Researcher: An aspartate on a loop of the target lies against the nanobody's CDR2, offering an acidic side chain for hydrogen bonds. The target is a DNA-binding helix-turn-helix protein from Anaerofustis stercorihominis.

Target sequence: MKIEEAFSIRIKYLLKEKGMTAEELSKKSDVSLNYINKLITGTAKNLHIQEMGQISIAFEMPLHEFLDDEVFHHLETKYTKK

Starting nanobody: QVQLVESGGGVVQPGRSLRLSCAASGSGFILIIMGWYRQAPGKQRELVASILASSGSTNYADSVKGRFTISRDNSKNTMYLQMNSLKPEDTAVYYCYAQVLARGSSGAAEVYKYWGQGTQVTVSS

Predicted structure:
């Protein structure tokens, strides 16, 4: 699974769990609603760690806690060092 | 960039214990998962145990459950594998691995997996 796909799944789960709309997430994270919608639909590109951090904080958790979910356990890697 | 250094391998008799260590060093990354894989001669590399960097939640292969314990010392960026009740079938090269999130060349977030050099564990009857 790619990181963008995993991030989308995590966002959709948290929106439902917390009863939050995409518009509320946009306001709380200071990330544009257009980009939030692209994340949710899986069409976002160039997801940066800064936006990931802003979104995680809007859900009241630091990024490392946001990433601490089963969806992130088996991500595809772009580079393997061995 | 991340460097992983394993230690603690060796030759032991069945029923004895060993403790493996893996030290992670480097900067510019967020650690997601650390863990151990092993590879015996003529076999595919298999997961032994993993630990989530934040919660410390663990996962084990069925063949090692109840005998092996993975743990992490956050203050030292060091992961351990306590291997008890060792059996000849545990003989393998054990590899430390880490999965990290870091900024790629494009500036976007990317996932990387790093491997250590491996440490030999031999359980000889």
């Amino acid at each position: 699974m790619k990181i963008e796909e995993a991030f989308s799944i995590r966002i959709k789960y948290l929106l439902k769990e917390k009863g939050m709309t995409a518009e509320e997430l946009s306001k709380k994270s200071d990330v544009s609603l257009n980009y939030i919608n692209k994340l949710i639909t899986g069409t976002a590109k160039n997801l940066h760690i800064q936006e990931m951090g802003q979104i995680s904080i809007a859900f009241e958790m630091p990024l490392h806690e946001f990433l601490d979910d089963e969806v992130f356990h088996h991500l595809e890697t772009k580079y393997t060092k061995k | 960039q991340v460097q992983l250094v394993e230690s603690g391998g060796g030759v032991v008799q069945p029923g004895r214990s060993l403790r493996l260590s893996c030290a992670a060093s480097g900067s510019g990354f967020i650690l997601i998962i650390m863990g151990w894989y092993r590879q015996a001669p003529g076999k595919q590399r298999e997961l032994v145990a993993s630990i989530l960097a934040s919660s410390g939640s663990t996962n084990y292969a069925d063949s090692v459950k109840g005998r092996f314990t993975i743990s992490r010392d956050n203050s030292k960026n060091t992961m351990y594998l306590q291997m008890n009740s060792l059996k000849p079938e545990d003989t393998a090269v054990y590899y430390c691995y880490a999965q990290v999130l870091a900024r790629g060349s494009s500036g976007a977030a990317e996932v990387y997996k790093y491997w250590g050099q491996g440490t030999q564990v031999t359980v000889s009857s």

How do they meet?

Modeller: The structures here are computed, so read every effect on binding as a prediction rather than a measurement. Numbering is sequential along each chain, not by an antibody scheme. That aspartate, target Asp68, hydrogen-bonds with binder Ser55. In CDR3, Leu101 rests on the target's hydrophobic Ile3, Ile49 and Met52, while Ala109 and Val111 pair backbones with target Leu47 and Lys78.

Researcher: What does the first step, S55R+E110Y+Y112H, do?

Modeller: The modelled interaction gets weaker. Binder Ser55 bonded to target Asp68, and in CDR3, Glu110 lay against target Lys78 while Tyr112 grazed target Thr77. Arginine might seem suited to an acidic neighbor, but the variant has no reliable placement, so its contacts are unknown.

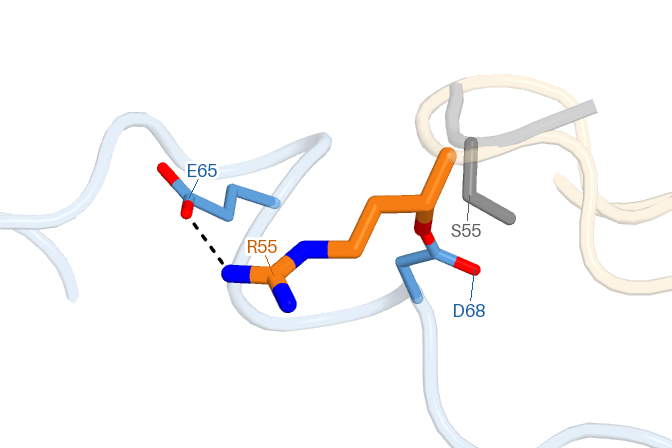
S55R near target Glu65 and Asp68, with the old side chain gray, the new one orange and target residues blue. Here and below, any dashes link polar atoms that lie close in one sampled model; the discussion ignores those that don't recur across predictions.

Researcher: And L101V+V111W, both in CDR3?

Modeller: The calculation disfavors it. Both original side chains touched target Ile3, with Val111 also meeting target Leu75 and Thr77. Shortening one and enlarging the other may spoil that hydrophobic fit, though the resulting pose is uncertain.

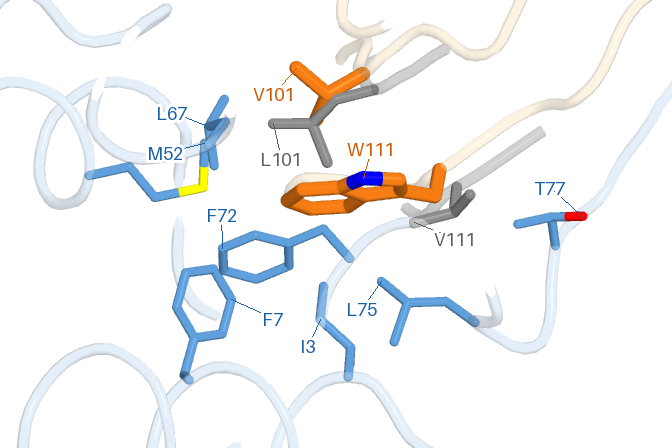
L101V+V111W among target Ile3, Met52, Leu75 and Thr77.

Researcher: What about I32L+L52K+E110L, one replacement in each CDR?

Modeller: This is disfavored by the calculation. Binder Ile32 only brushed target Phe72, whereas Leu52 sat against target Asp68 and His73, and Glu110 against target Lys78. Without a dependable new pose, I cannot single out a cause.

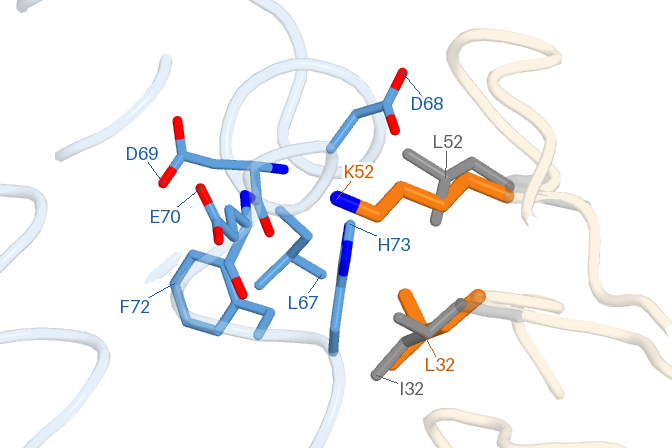
I32L+L52K laid onto the parent's pose, near target Asp68, Phe72 and His73.

Researcher: How does S54Y in CDR2 fare?

Modeller: The modelled interaction gets stronger, and this becomes the parent sequence, the base for further steps. Serine touched target His64 and Asp68. Tyrosine keeps both, adds packing and a hydrogen bond to target Glu65, and bonds through its backbone to Asp68. Binder Ile30 also gains target His64. The ring probably covers helix surface that serine cannot reach.

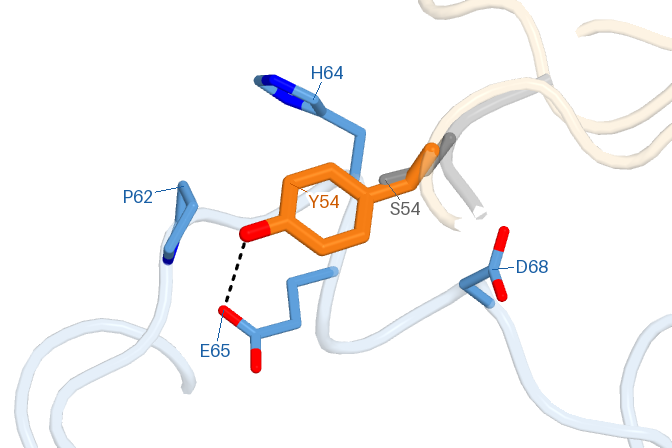
S54Y beside target His64, Glu65 and Asp68.

Researcher: What happens with I30V+L101Y+Y114M?

Modeller: The modelled interaction gets far weaker. In CDR1, Ile30 covered target Leu63 and His64; in CDR3, Leu101 occupied the hydrophobic patch and Tyr114 had no steady partner. Tyrosine may be too large or polar for that patch, but no trustworthy pose shows this.

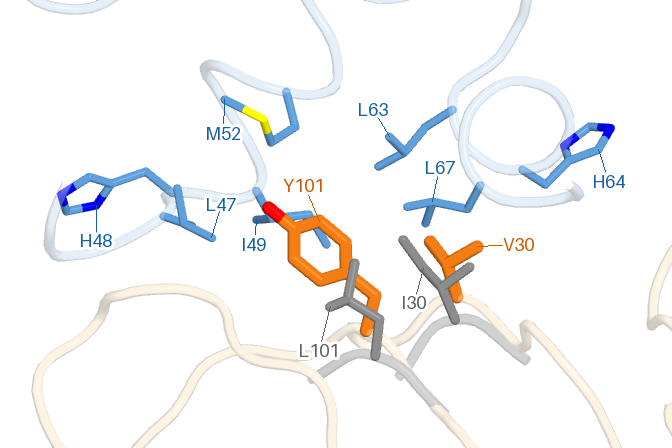
I30V+L101Y near target Ile49, Met52, Leu63 and His64.

Researcher: And Y54E+S55K+Y112S?

Modeller: It is strongly disfavored by the calculation, which cannot place the binder with confidence. Binder Tyr54 and Ser55 supplied hydrogen bonds to the target's Glu65 and Asp68 patch, and Tyr112 leaned on target Lys78. Glutamate beside those acids could be repelled, though the other replacements may contribute.

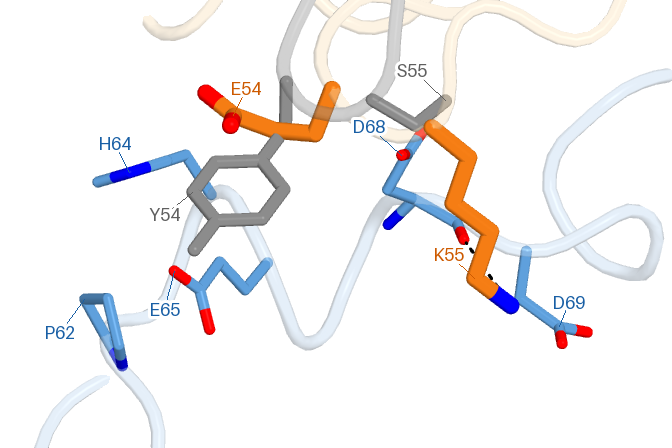
Y54E+S55K beside target His64, Glu65 and Asp68.

Researcher: What comes of L52T+S55Y+A108T?

Modeller: The modelled interaction gets far stronger, and all three join the parent sequence. In CDR2, Thr52 keeps leucine's partners and adds a hydrogen bond to target Asp68. Tyr55 gives up serine's side-chain bond to Asp68, keeps the backbone one, packs against both target acids and bonds to Glu65. In CDR3, Thr108 extends alanine's contact with target Asn46 to His48.

Elsewhere, binder Gln99 gains target Leu75 and Ile32 settles on target Phe72, while binder Tyr54 and Gly107 lose their bonds to target Glu65 and His48, respectively. Hydroxyls seem well placed around the acids, but the credit belongs to the set.

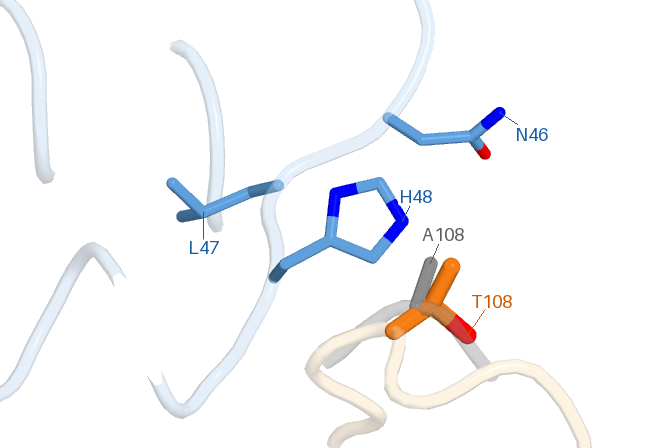
A108T beside target Asn46, Leu47 and His48.

Researcher: What does I32F do in CDR1?

Modeller: It weakens the modelled interaction. Phenylalanine reaches beyond target Phe72 to Leu67 and Leu75, but binder Gln99 loses its hold on Leu75, and Thr52 loses target His73. The ring apparently gains contacts at its neighbors' expense.

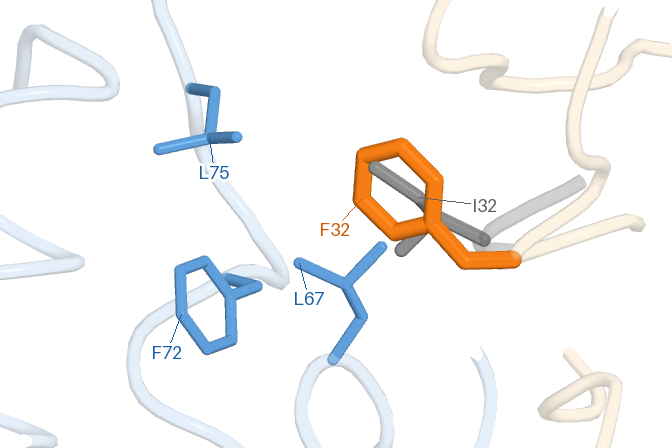
I32F among target Leu67, Phe72 and Leu75.

Researcher: How about Y55S+G107S+A109F?

Modeller: The calculation disfavors this heavily and leaves the pose unresolved. The binder loses the tyrosine that reached target Glu65. In CDR3, Gly107 and Ala109 paired backbones with target Ile49 and Leu47, a close approach that may leave little room for phenylalanine.

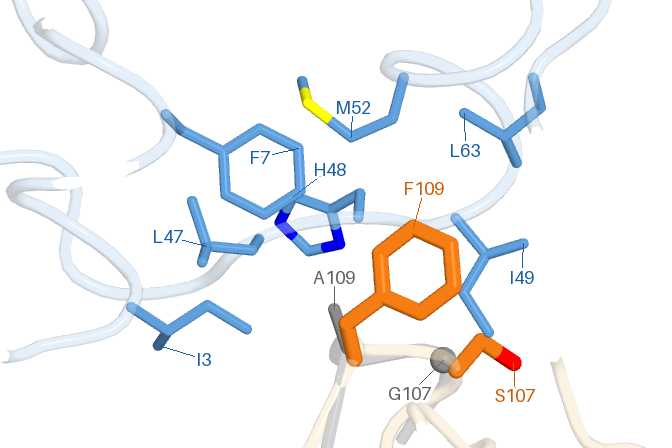
G107S+A109F near target Leu47, His48 and Ile49.

Researcher: And I32P+T52V+Y54E?

Modeller: A much weaker modelled interaction results, with no credible pose. Binder Ile32 touched target Phe72, and proline could distort its loop. Valine lacks the hydroxyl Thr52 offered target Asp68, and Glu54 brings negative charge toward the acids. Any of these might matter.

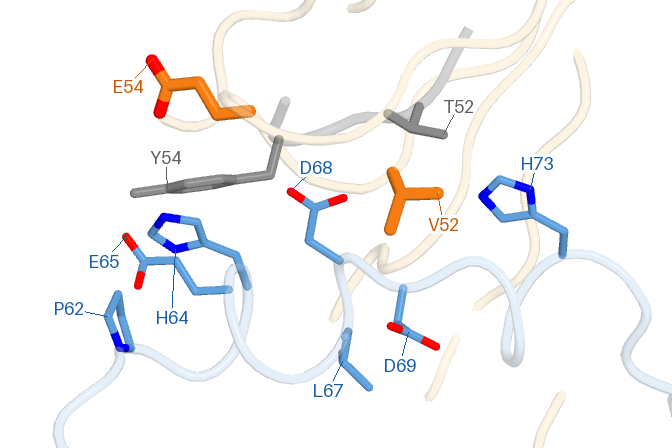
T52V+Y54E near target Glu65, Asp68 and His73.

Researcher: What does Y54S alone do?

Modeller: The modelled interaction gets weaker. Serine hydrogen-bonds to target His64 where tyrosine packed against it, while binder Ile32 and Gln99 lose target Phe72 and Leu75. Tyrosine thus outdoes serine even without its earlier bond to target Glu65, suggesting that the ring's packing matters.

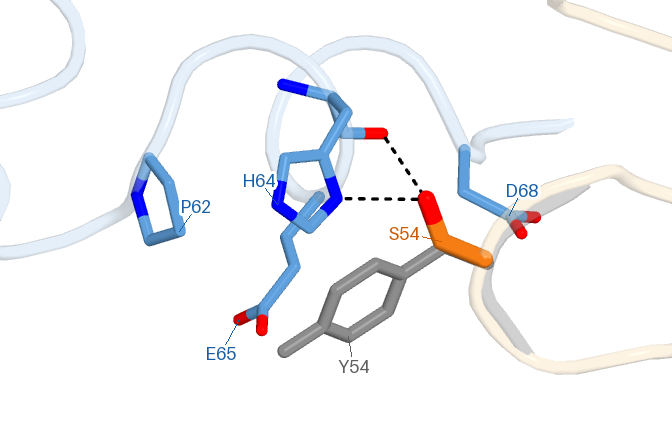
Y54S beside target His64, Glu65 and Asp68.

Researcher: What about Q99M+K113A in CDR3?

Modeller: The pair is favored by the calculation and enters the parent sequence. Gln99 bonded to the backbone of target Phe72 and Leu75; methionine instead lies along target His73, Leu75 and Thr77. Ala113 still touches Thr77, but its backbone bonds to target Lys78 and Thr80 in place of Lys81. Binder Tyr112 gains Thr80 too, though some packing elsewhere goes, including binder Thr108 on target His48. A flexible nonpolar chain and shifted backbone pairing may both help.

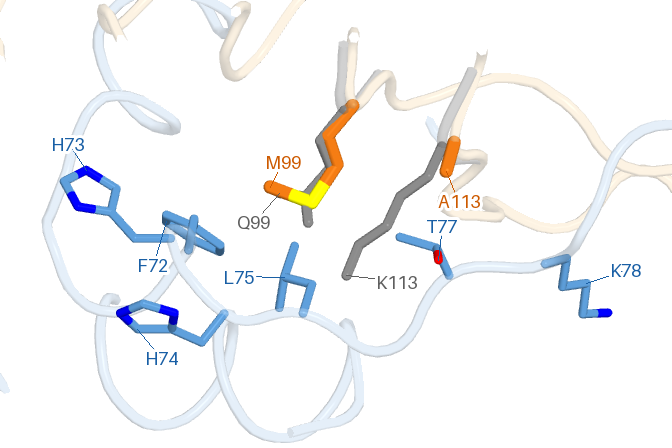
Q99M+K113A along target His73, Leu75, Thr77 and Lys78.

Researcher: How does Y55H compare?

Modeller: The calculation disfavors it. Histidine retains the contacts with target Asp68 but loses both the packing and the hydrogen bond to target Glu65. That points to tyrosine's length and hydroxyl as the useful features.

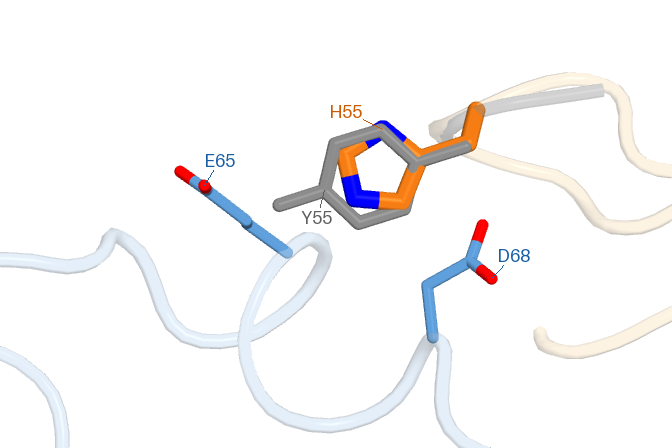
Y55H beside target Glu65 and Asp68.

Researcher: And G107Q?

Modeller: The modelled interaction is about unchanged, so the parent sequence stays. Glycine's backbone bond to target His48 gives way to a glancing contact, while binder Thr108 regains His48, perhaps in compensation.

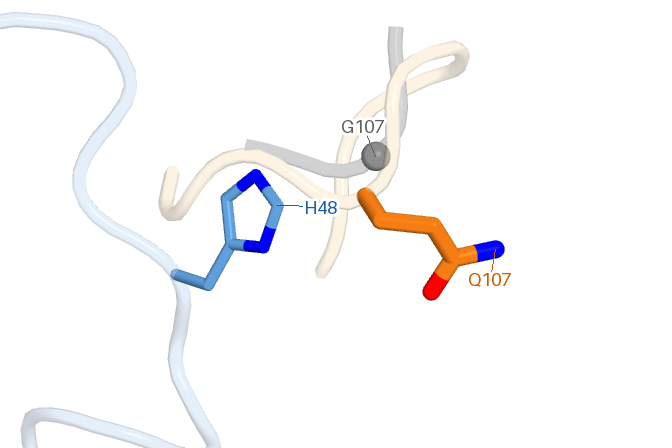
G107Q beside target His48.

Researcher: What follows from Y55D+A109D+Y112F?

Modeller: The modelled interaction becomes far weaker, with no reliable pose. One aspartate replaces the binder tyrosine facing target Glu65 and Asp68, inviting repulsion. The other puts charge where Ala109 met target Leu47, near the hydrophobic patch. Binder Tyr112, which touched target Lys78 and Thr80, loses its hydroxyl. Their effects cannot be separated.

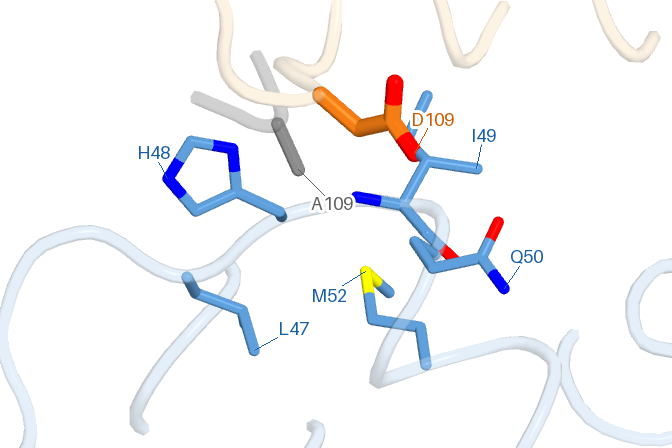
A109D laid onto the parent's pose, near target Leu47, Ile49 and Met52.

Researcher: What about Y54F+Y55W+E110Y?

Modeller: That step is strongly disfavored by the calculation. Binder Phe54 loses target Glu65 and the backbone bond to Asp68. Trp55 touches both acids but makes no bond to Glu65. Tyr110 forfeits glutamate's salt bridge to target Lys78, and binder Val111 and Tyr112 also let go of that lysine. New CDR1 packing on target Phe72 and Leu75 apparently cannot make up for these losses.

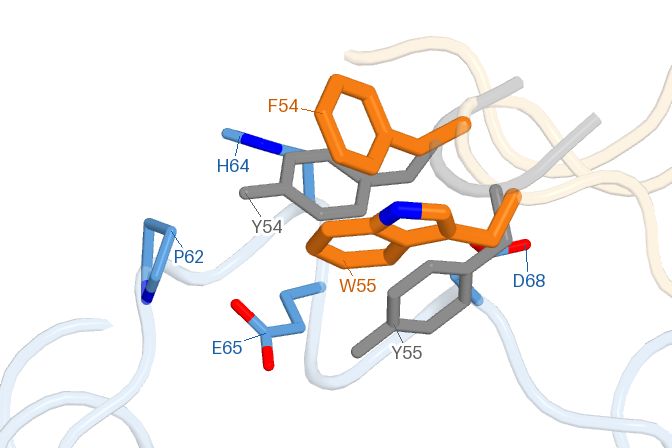
Y54F+Y55W beside target His64, Glu65 and Asp68.

Researcher: How does T108S fare?

Modeller: The calculation has no real preference, and threonine stays. Either side chain rests on target Asn46, so the methyl group seems dispensable.

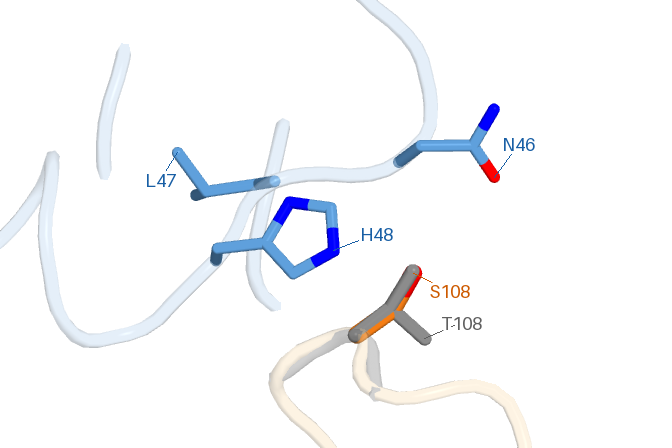
T108S beside target Asn46, Leu47 and His48.

Researcher: And G107D?

Modeller: The modelled interaction holds roughly level, and glycine is kept. Aspartate preserves the backbone bond to target His48, and its side chain appears to add little.

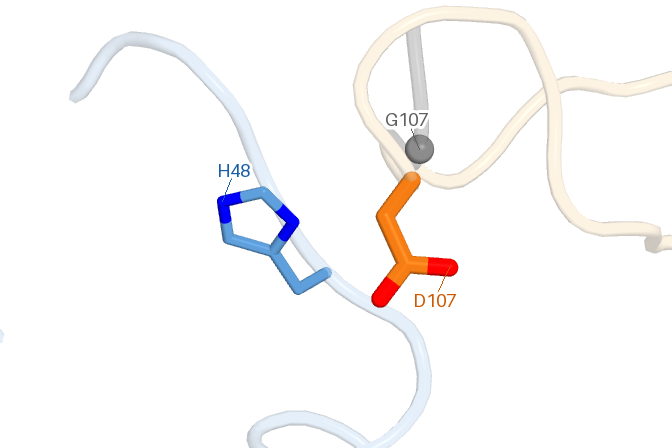
G107D beside target His48.

Researcher: What does Y55T+Y114S do?

Modeller: It makes the modelled interaction much weaker. Binder Thr55 bonds to target Asp68 but misses Glu65, and Ser114 in CDR3 loses tyrosine's contact with target Thr80. Binder Thr52, Tyr54 and Met99 also shed packing, although CDR1 gains some. Losing either ring could contribute.

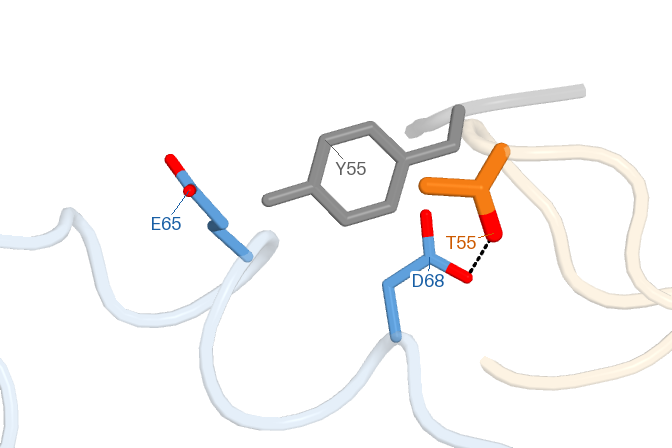
Y55T beside target Glu65 and Asp68.

Researcher: Which design comes out best overall?

Modeller: The one carrying L52T+S54Y+S55Y+Q99M+A108T+K113A. Its modelled interaction is far stronger than the starting nanobody's, and its interface is confidently predicted.

Final sequence: QVQLVESGGGVVQPGRSLRLSCAASGSGFILIIMGWYRQAPGKQRELVASITAYYGSTNYADSVKGRFTISRDNSKNTMYLQMNSLKPEDTAVYYCYAMVLARGSSGTAEVYAYWGQGTQVTVSS

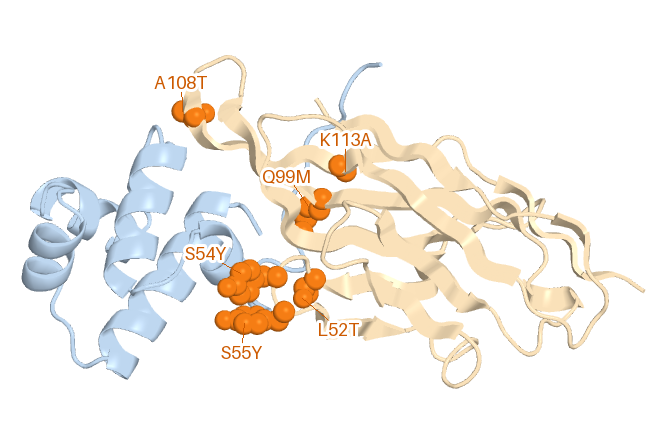
The final complex, with the target pale blue, the binder pale orange and side chains that differ from the start as orange spheres.

Researcher: So what does this target want from a binder?

Modeller: Around target His64, Glu65 and Asp68, the predictions favor neutral, hydroxyl-bearing CDR2 side chains. Tyrosines at binder positions 54 and 55 have the clearest support, from single replacements, while Thr52 comes as part of a favored set.

In CDR3, the favored design puts medium-sized nonpolar side chains on the target: Leu101 on Ile3, Ile49 and Met52, and Met99 and Val111 around Leu75. Binder Ala109, Val111 and Ala113 pair with the target's backbone, and Glu110 forms a salt bridge with target Lys78, though no step isolates these positions. Binder position 107 tolerates glutamine or aspartate, and 108 serine.

The predictions argue against phenylalanine at binder position 32 and smaller side chains at 54 or 55. On the less certain evidence of combined replacements, they also disfavor charge at 52, 54 or 55, resizing Leu101 or Val111, bulk or charge at 109, and giving up Glu110.